# Mutating a minibinder against a DUF4375 protein

The target is a DUF4375 domain-containing protein from Bacillales.

Target sequence: MALAVMNKREFDSLEDERLGWACMEPTFSQIRAKDMAVKAKVISELSEGQRALCMFKVFYGHAKNSEMEYYGWITHLLQNPDMWAGVMNGLSFFGDVDMSRLLEETKEVLETRNRRLGLEWKDAAITDLDRDKELHAEVEQLYRRFQQISPASLKAIAAHIRANADEFVRFEEDSFEV

Starting binder: MPKLSLLAQLARARFRRRRDEDDEEDEEEAEEEAEEFEQEEKEIEEKVRRLAEEMGIPPPVAALIFALSMFYEF

Modelled complex:
């Protein structure tokens, strides 16, 4: 049920990021608008690789859009230790040392600022990067490293999917055309 | 002073961008959706703990359920 359905030609031709999305979509379709018992069953039945993919996409799918979204979504993940742990465990599963190190550095930068200023995660605001030049400079540097590392992260995930295709995909024949 | 969490503020900005903010009705809808998102967010930590306990699953797995429901559907 959580397997993506596509033909082999499509699978082989998809770029790294699109392959990851295609493999995550069936899980989302099964849980969308369902009650919690159904969601829990679907998510509990995921393989470790499928869970790692889902956690990465939760992080990456939003953080990639802009420096502000990188800051905001990571701040949100840090407010929930289990979500943060899920993302970090997923990166470890794919052997993504560089992104793991970057996220730990981002966490340390933001925690150090919070301690220095007496802030909590809930104090974060969309205007923080505009109002705090030191924070902005630090986040900008981290976000540029995120952009530089991301292609390798996507490649590692795609490589895992291609090496373990039966964990993510059920192949079907091409549609008949006349 | 923002009254919404950072993530709710980002959700509002994202809804506006998606809907073309030239329409005042679309602006009002985006604000309503951001407020609903923030309400759901406020209870997530407790919901994760309760779900993990009730279903006998690891908290990171329970957190994934809520993360997918909130982030992907948004």
């Amino acid at each position: 049920m959580a397997l993506a359905v596509m033909n082999k030609r499509e699978f082989d031709s998809l770029e790294d990021e699109r392959l990851g999305w295609a493999c995550m979509e069936p899980t989302f379709s099964q849980i969308r608008a369902k009650d919690m018992a159904v969601k829990a069953k679907v998510i509990s039945e995921l393989s470790e690789g499928q869970r790692a993919l889902c956690m990465f996409k939760v992080f990456y799918g939003h953080a990639k859009n802009s420096e502000m979204e990188y800051y905001g979504w990571i701040t949100h993940l840090l407010q929930n230790p289990d979500m943060w742990a899920g993302v970090m465990n997923g990166l470890s599963f794919f052997g993504d040392v560089d992104m793991s190190r970057l996220l730990e550095e981002t966490k340390e930068v933001l925690e150090t600022r919070n301690r220095r200023l007496g802030l909590e995660w809930k104090d974060a605001a969309i205007t923080d990067l505009d109002r705090d030049k030191e924070l902005h400079a630090e986040v900008e540097q981290l976000y540029r490293r995120f952009q530089q590392i991301s292609p390798a992260s996507l490649k590692a995930i795609a490589a895992h999917i291609r090496a373990n295709a039966d964990e993510f995909v059920r192949f079907e024949e091409d549609s008949f055309e006349v | 002073m923002p009254k919404l969490s950072l993530l709710a503020q980002l959700a509002r900005a994202r809804f506006r961008r998606r809907r073309d903010e030239d329409d005042e009705e679309d602006e009002e809808e985006a604000e309503e959706e951001a407020e609903e998102f923030e309400q759901e967010e406020k209870e997530i930590e407790e919901k994760v703990r309760r779900l993990a306990e009730e279903m006998g699953i690891p908290p990171p797995v329970a957190a994934l359920i809520f993360a997918l429901s909130m982030f992907y559907e948004f």

All structures and binding effects here are predictions rather than measurements, and may be mistaken.

## Along the binder's helices

Problem: Do E45A in helix 2 and F71D in helix 3 make a better or a worse predicted binder?

Solution: Neither; it stays comparable. The mutant loses one acid and gains another in place of a ring. Neither it nor the start docks reliably, so contacts explain nothing, and the start remains the running best.

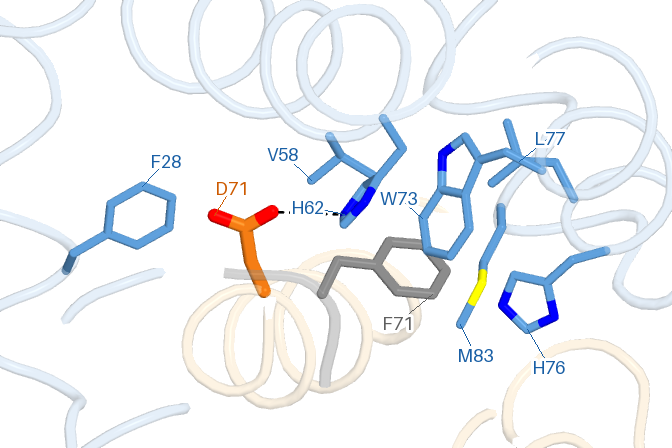
F71D near target F28, V58, H62 and W73, with the old side chain gray, the new one orange and target residues blue. These views use one predicted model apiece and draw its polar contacts as dashes; the text goes by what most predictions agree on, which may be fewer bonds.

Problem: Is predicted binding worse or better with Q9F in helix 1 and P60R in helix 3?

Solution: Neither; essentially unchanged. The new ring finds no lasting partner and the arginine only grazes target D82. Neither is kept.

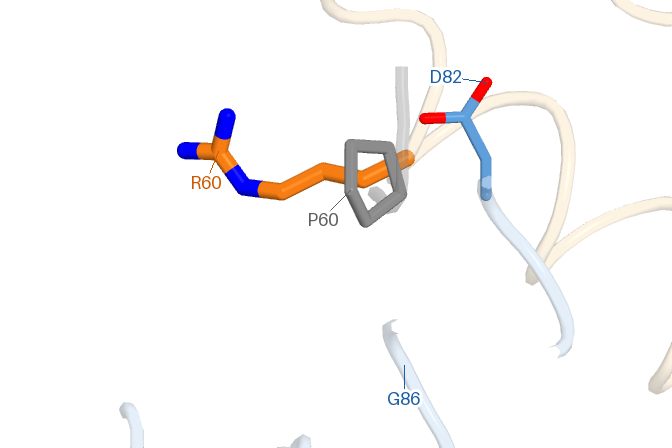
P60R near target D82 and G86.

Problem: Are R14K in helix 1 and M70V in helix 3 harmful or helpful to the modelled complex?

Solution: Neither; roughly neutral. The lysine brushes target H62, N65 and E69, and the valine rests against target W73, but the start stays the running best.

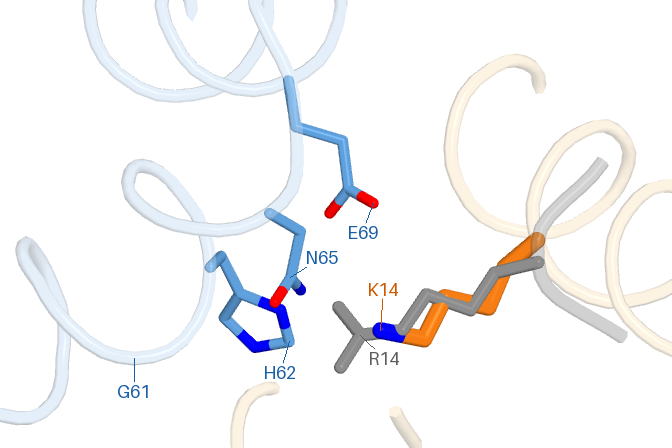
R14K near target H62, N65 and E69.

Problem: Does I65L in helix 3 raise predicted binding?

Solution: It does, greatly. Where the isoleucine version had no dependable placement, the leucine nestles among target M36, K39, A40 and I43. The two residues are equally large and greasy, but leucine branches farther from the backbone and favors helices more, which may help it fit. This mutant becomes the running best.

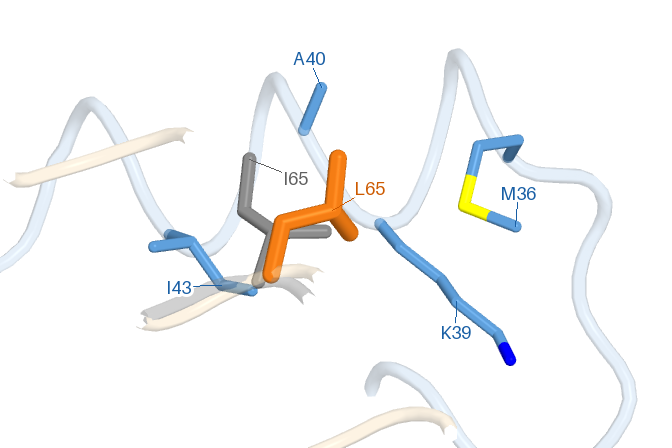
I65L among target M36, K39, A40 and I43.

Problem: Does A63R in helix 3 give a better or a worse predicted binder?

Solution: A far worse one. The alanine lies against target D82 and M83. Arginine keeps both and hydrogen-bonds to the D82 backbone, but binder A67 loses target V58. Although contacts also form elsewhere, the long side chain probably disturbs how the helix sits. Alanine stays.

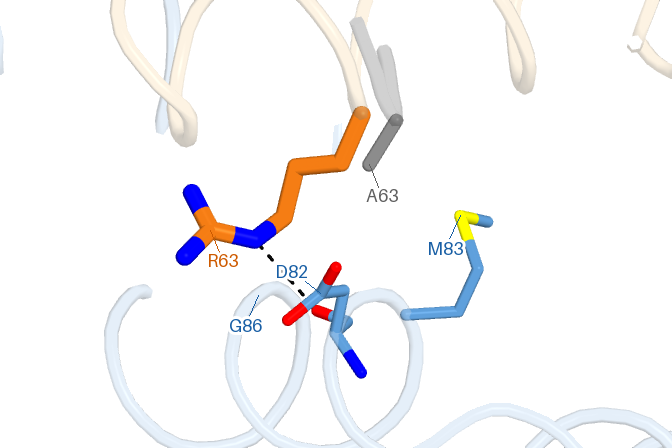
A63R beside target D82, M83 and G86.

## Helix 1, helix 2 and position 71

Problem: Is predicted binding worse or better with Q9F in helix 1 and F71I in helix 3?

Solution: Much worse. Q9 touches target A125 and I126 and hydrogen-bonds to the I126 backbone; phenylalanine touches only I126 and cannot make that bond. F71 meets target V58, H62 and W73, whereas isoleucine meets K57 and V58. The binder shifts, and its L6 and L7 lose contacts. Either mutation could be responsible, and both are dropped.

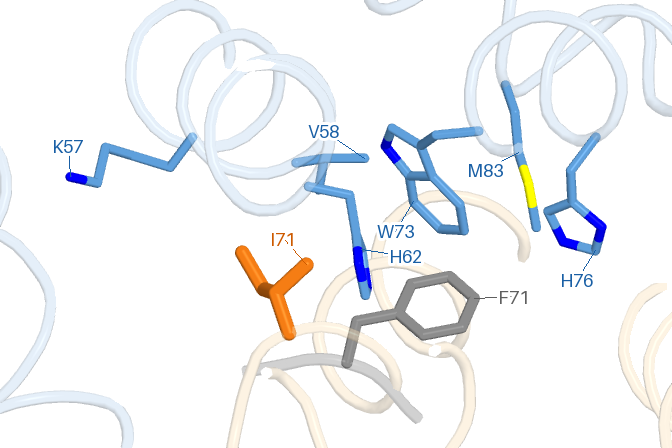
F71I near target K57, V58, H62 and W73.

Problem: Is Q39E in helix 2 harmful or helpful to the modelled complex?

Solution: Neither; about neutral. Neither side chain holds on to the target, so the added charge presumably goes unnoticed. The running best stands.

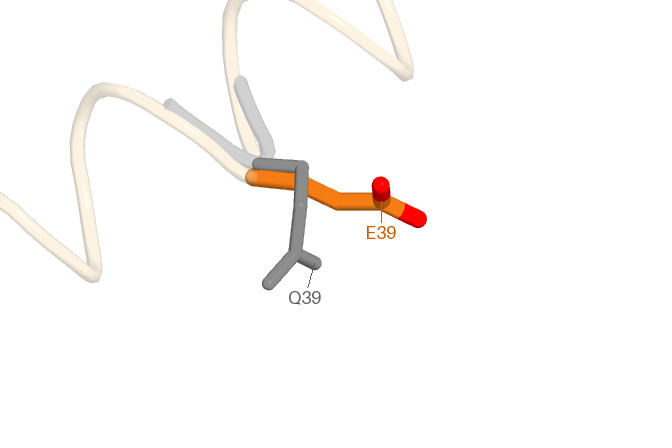
Q39E, with no target residue near enough to draw.

Problem: Do L7F in helix 1 and L51Y in helix 2 raise predicted binding?

Solution: They don't; they lower it. Phenylalanine meets target W73 and H76 just as leucine does. Tyrosine extends position 51's reach from target M36 to A37 and A40, while binder K47 loses M36. One or both rings may be too bulky, though the contacts do not settle it. Both leucines stay.

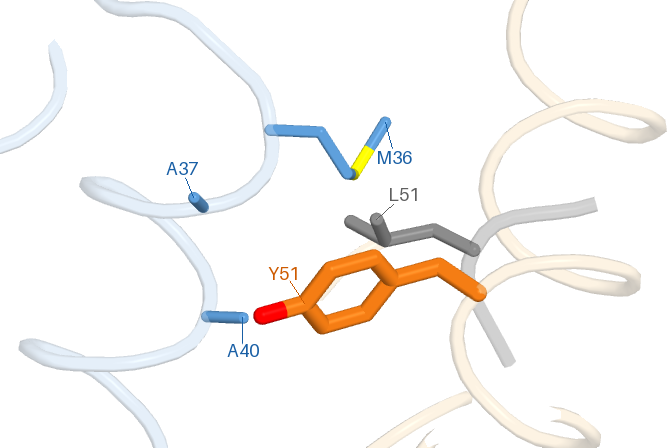
L51Y beside target M36, A37 and A40.

Problem: Does K47Q in helix 2 make a better or a worse predicted binder?

Solution: Neither; it is comparable. Both side chains lean on target M36, suggesting that this contact needs no positive charge. The mutant is not adopted.

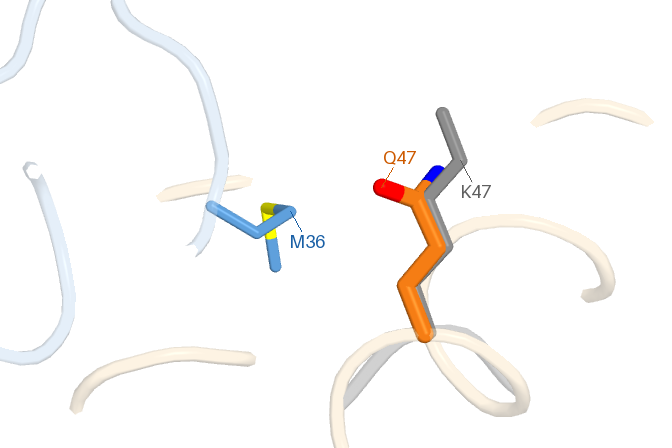
K47Q beside target M36.

## Helix 1 and the end of helix 3

Problem: Is predicted binding worse or better with L10H in helix 1 and Y72F in the loop after helix 3?

Solution: Far worse. L10 lies against target E69, G72, W73 and I126, and binder Y72 against target F28, but the mutant has no reliable docking position. A polar histidine may suit that snug site poorly, though the lost tyrosine hydroxyl could also contribute. Neither mutation is kept.

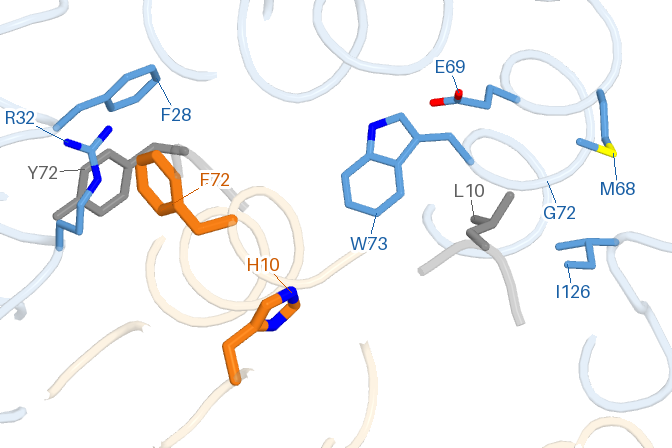
Y72F and L10H, with target F28, R32, E69, G72, W73 and I126.

Problem: Is Y72H, in the same loop, harmful or helpful to the modelled complex?

Solution: Very harmful. Tyrosine rests against target F28, while histidine makes no lasting contact. Its smaller, more polar ring is probably a poor partner for that hydrophobic surface. Tyrosine stays.

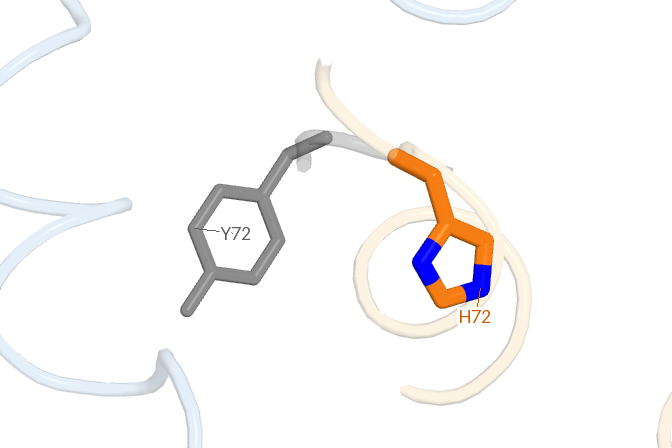
Y72H, with the old binder laid onto the new pose and no target residue near enough to draw.

Problem: Do R17K in helix 1 and F71D in helix 3 raise predicted binding?

Solution: They don't; it is flat. Position 17 gives up a faint touch on target S66 and M68. Position 71 loses target V58, H62 and W73, including its backbone's hydrogen bond to H62, and binder Y72 leaves target F28. New contacts from binder L6, V48 and P59 may compensate. F71 thus looks less essential than its contacts suggest, but the running best is unchanged.

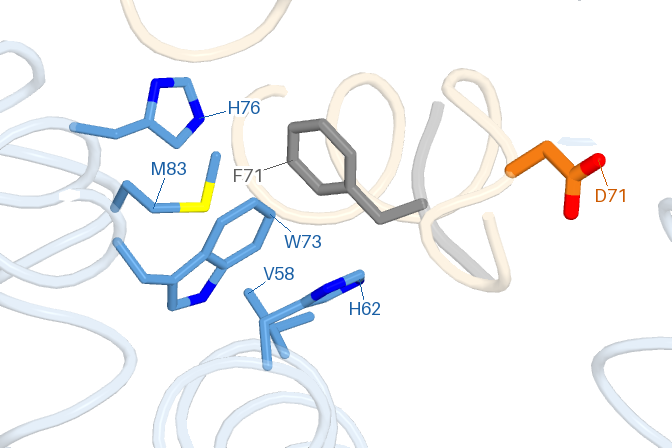
F71D near target V58, H62 and W73.

Problem: Does R14E in helix 1 give a better or a worse predicted binder?

Solution: Neither; it stays comparable. Arginine hydrogen-bonds to target H62 and forms a salt bridge with target E69. Glutamate loses both and puts like charges close together, and binder F71's backbone bond to H62 also goes. The contacts do not explain why this costs so little. R14 is retained.

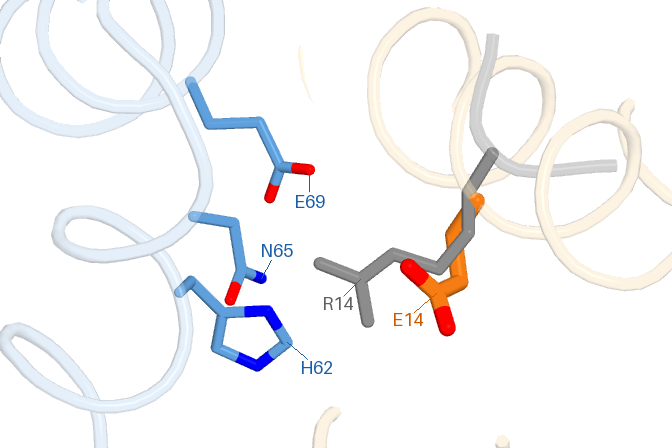
R14E near target H62, N65 and E69.

## The contact faces of helices 1 and 3

Problem: Is predicted binding worse or better with L6I and L10V, both in helix 1?

Solution: Better. Isoleucine keeps L6's contacts with target G72, T75, H76 and A125 and adds I126. The smaller valine keeps target E69, gives up G72, W73 and I126, and gains M68. Binder A13 now reaches target M68, and R14 lies against E69. The helix may be settling more closely, though neither mutation can be credited alone. Both enter the running best.

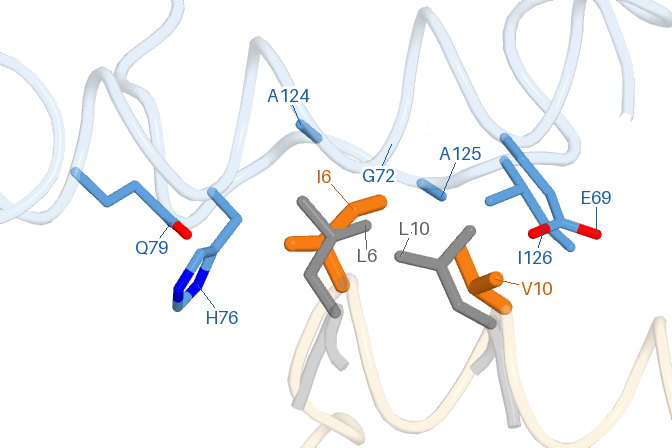
L6I and L10V near target E69, G72, H76, A125 and I126.

Problem: Are F71L in helix 3 and Y72F in the following loop harmful or helpful to the modelled complex?

Solution: Neither; roughly neutral. Leucine loses target W73 and only skims V58 and H62. Phenylalanine keeps target F28 but loses tyrosine's contact and hydrogen bond with target R32. The hydroxyl seems dispensable here, which casts suspicion on L10H in the earlier pairing. The running best stands.

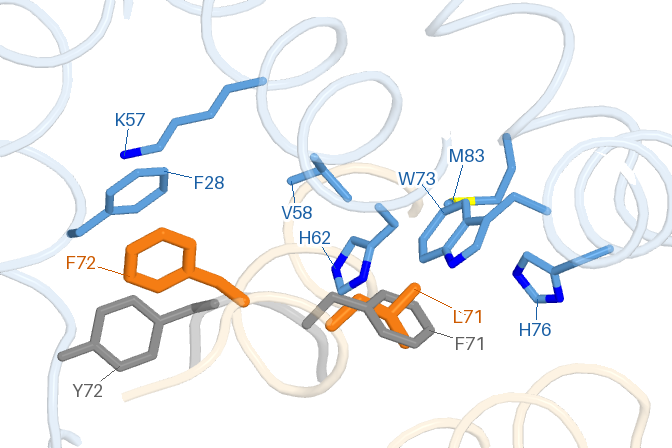
F71L and Y72F near target F28, V58, H62 and W73.

Problem: Do R17K in helix 1 and L65I in helix 3 raise predicted binding?

Solution: They don't; they lower it sharply. In the running best R17 forms a salt bridge with target E69, which lysine fails to keep. Isoleucine touches the same target M36, K39, A40 and I43 as leucine, yet binder A13, K47 and V61 lose contacts as others appear. The earlier gain from I65L points to position 65, but the lost salt bridge may share the blame. Neither mutation is kept.

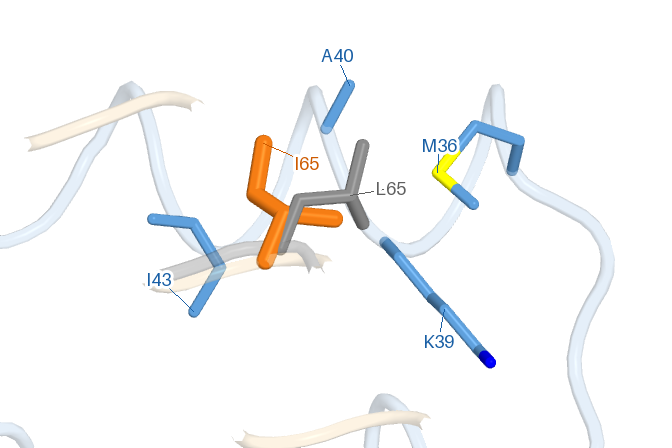
L65I among target M36, K39, A40 and I43.

## The whole interface

The best design carries I65L, L6I and L10V. It is predicted to bind far better than the start, with a confidently modelled interface.

Final binder: MPKLSILAQVARARFRRRRDEDDEEDEEEAEEEAEEFEQEEKEIEEKVRRLAEEMGIPPPVAALLFALSMFYEF

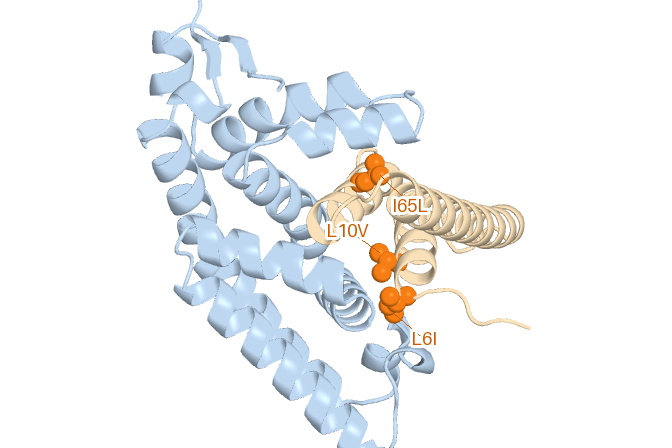
The final complex, with the target pale blue, the binder pale orange and the mutated side chains as orange spheres.

The predictions favor a hydrophobic face on binder helix 3, above all leucine rather than isoleucine at 65, against target M36, K39, A40 and I43. Beside it, binder L64 and L68 cover target I43 and C54, although neither was varied. Position 63 does better with small alanine than with arginine. Position 72 favors tyrosine, or apparently phenylalanine, against target F28, and not histidine.

On helix 1, the predictions favor the aliphatic pair I6 and V10, along the target's M68 to H76 stretch and near its I126. Binder Q9 and R17 are worth keeping for their bonds to target I126 and E69, though their replacements were only tested alongside other mutations. The same caveat applies to avoiding histidine at 10 and aromatic rings at 7 and 51. Binder positions 14, 39 and 47 tolerate the charge changes tried, and 71 accepts aspartate or leucine in the pairings tested. Overall, the predictions favor modest reshaping of hydrophobic side chains over added bulk.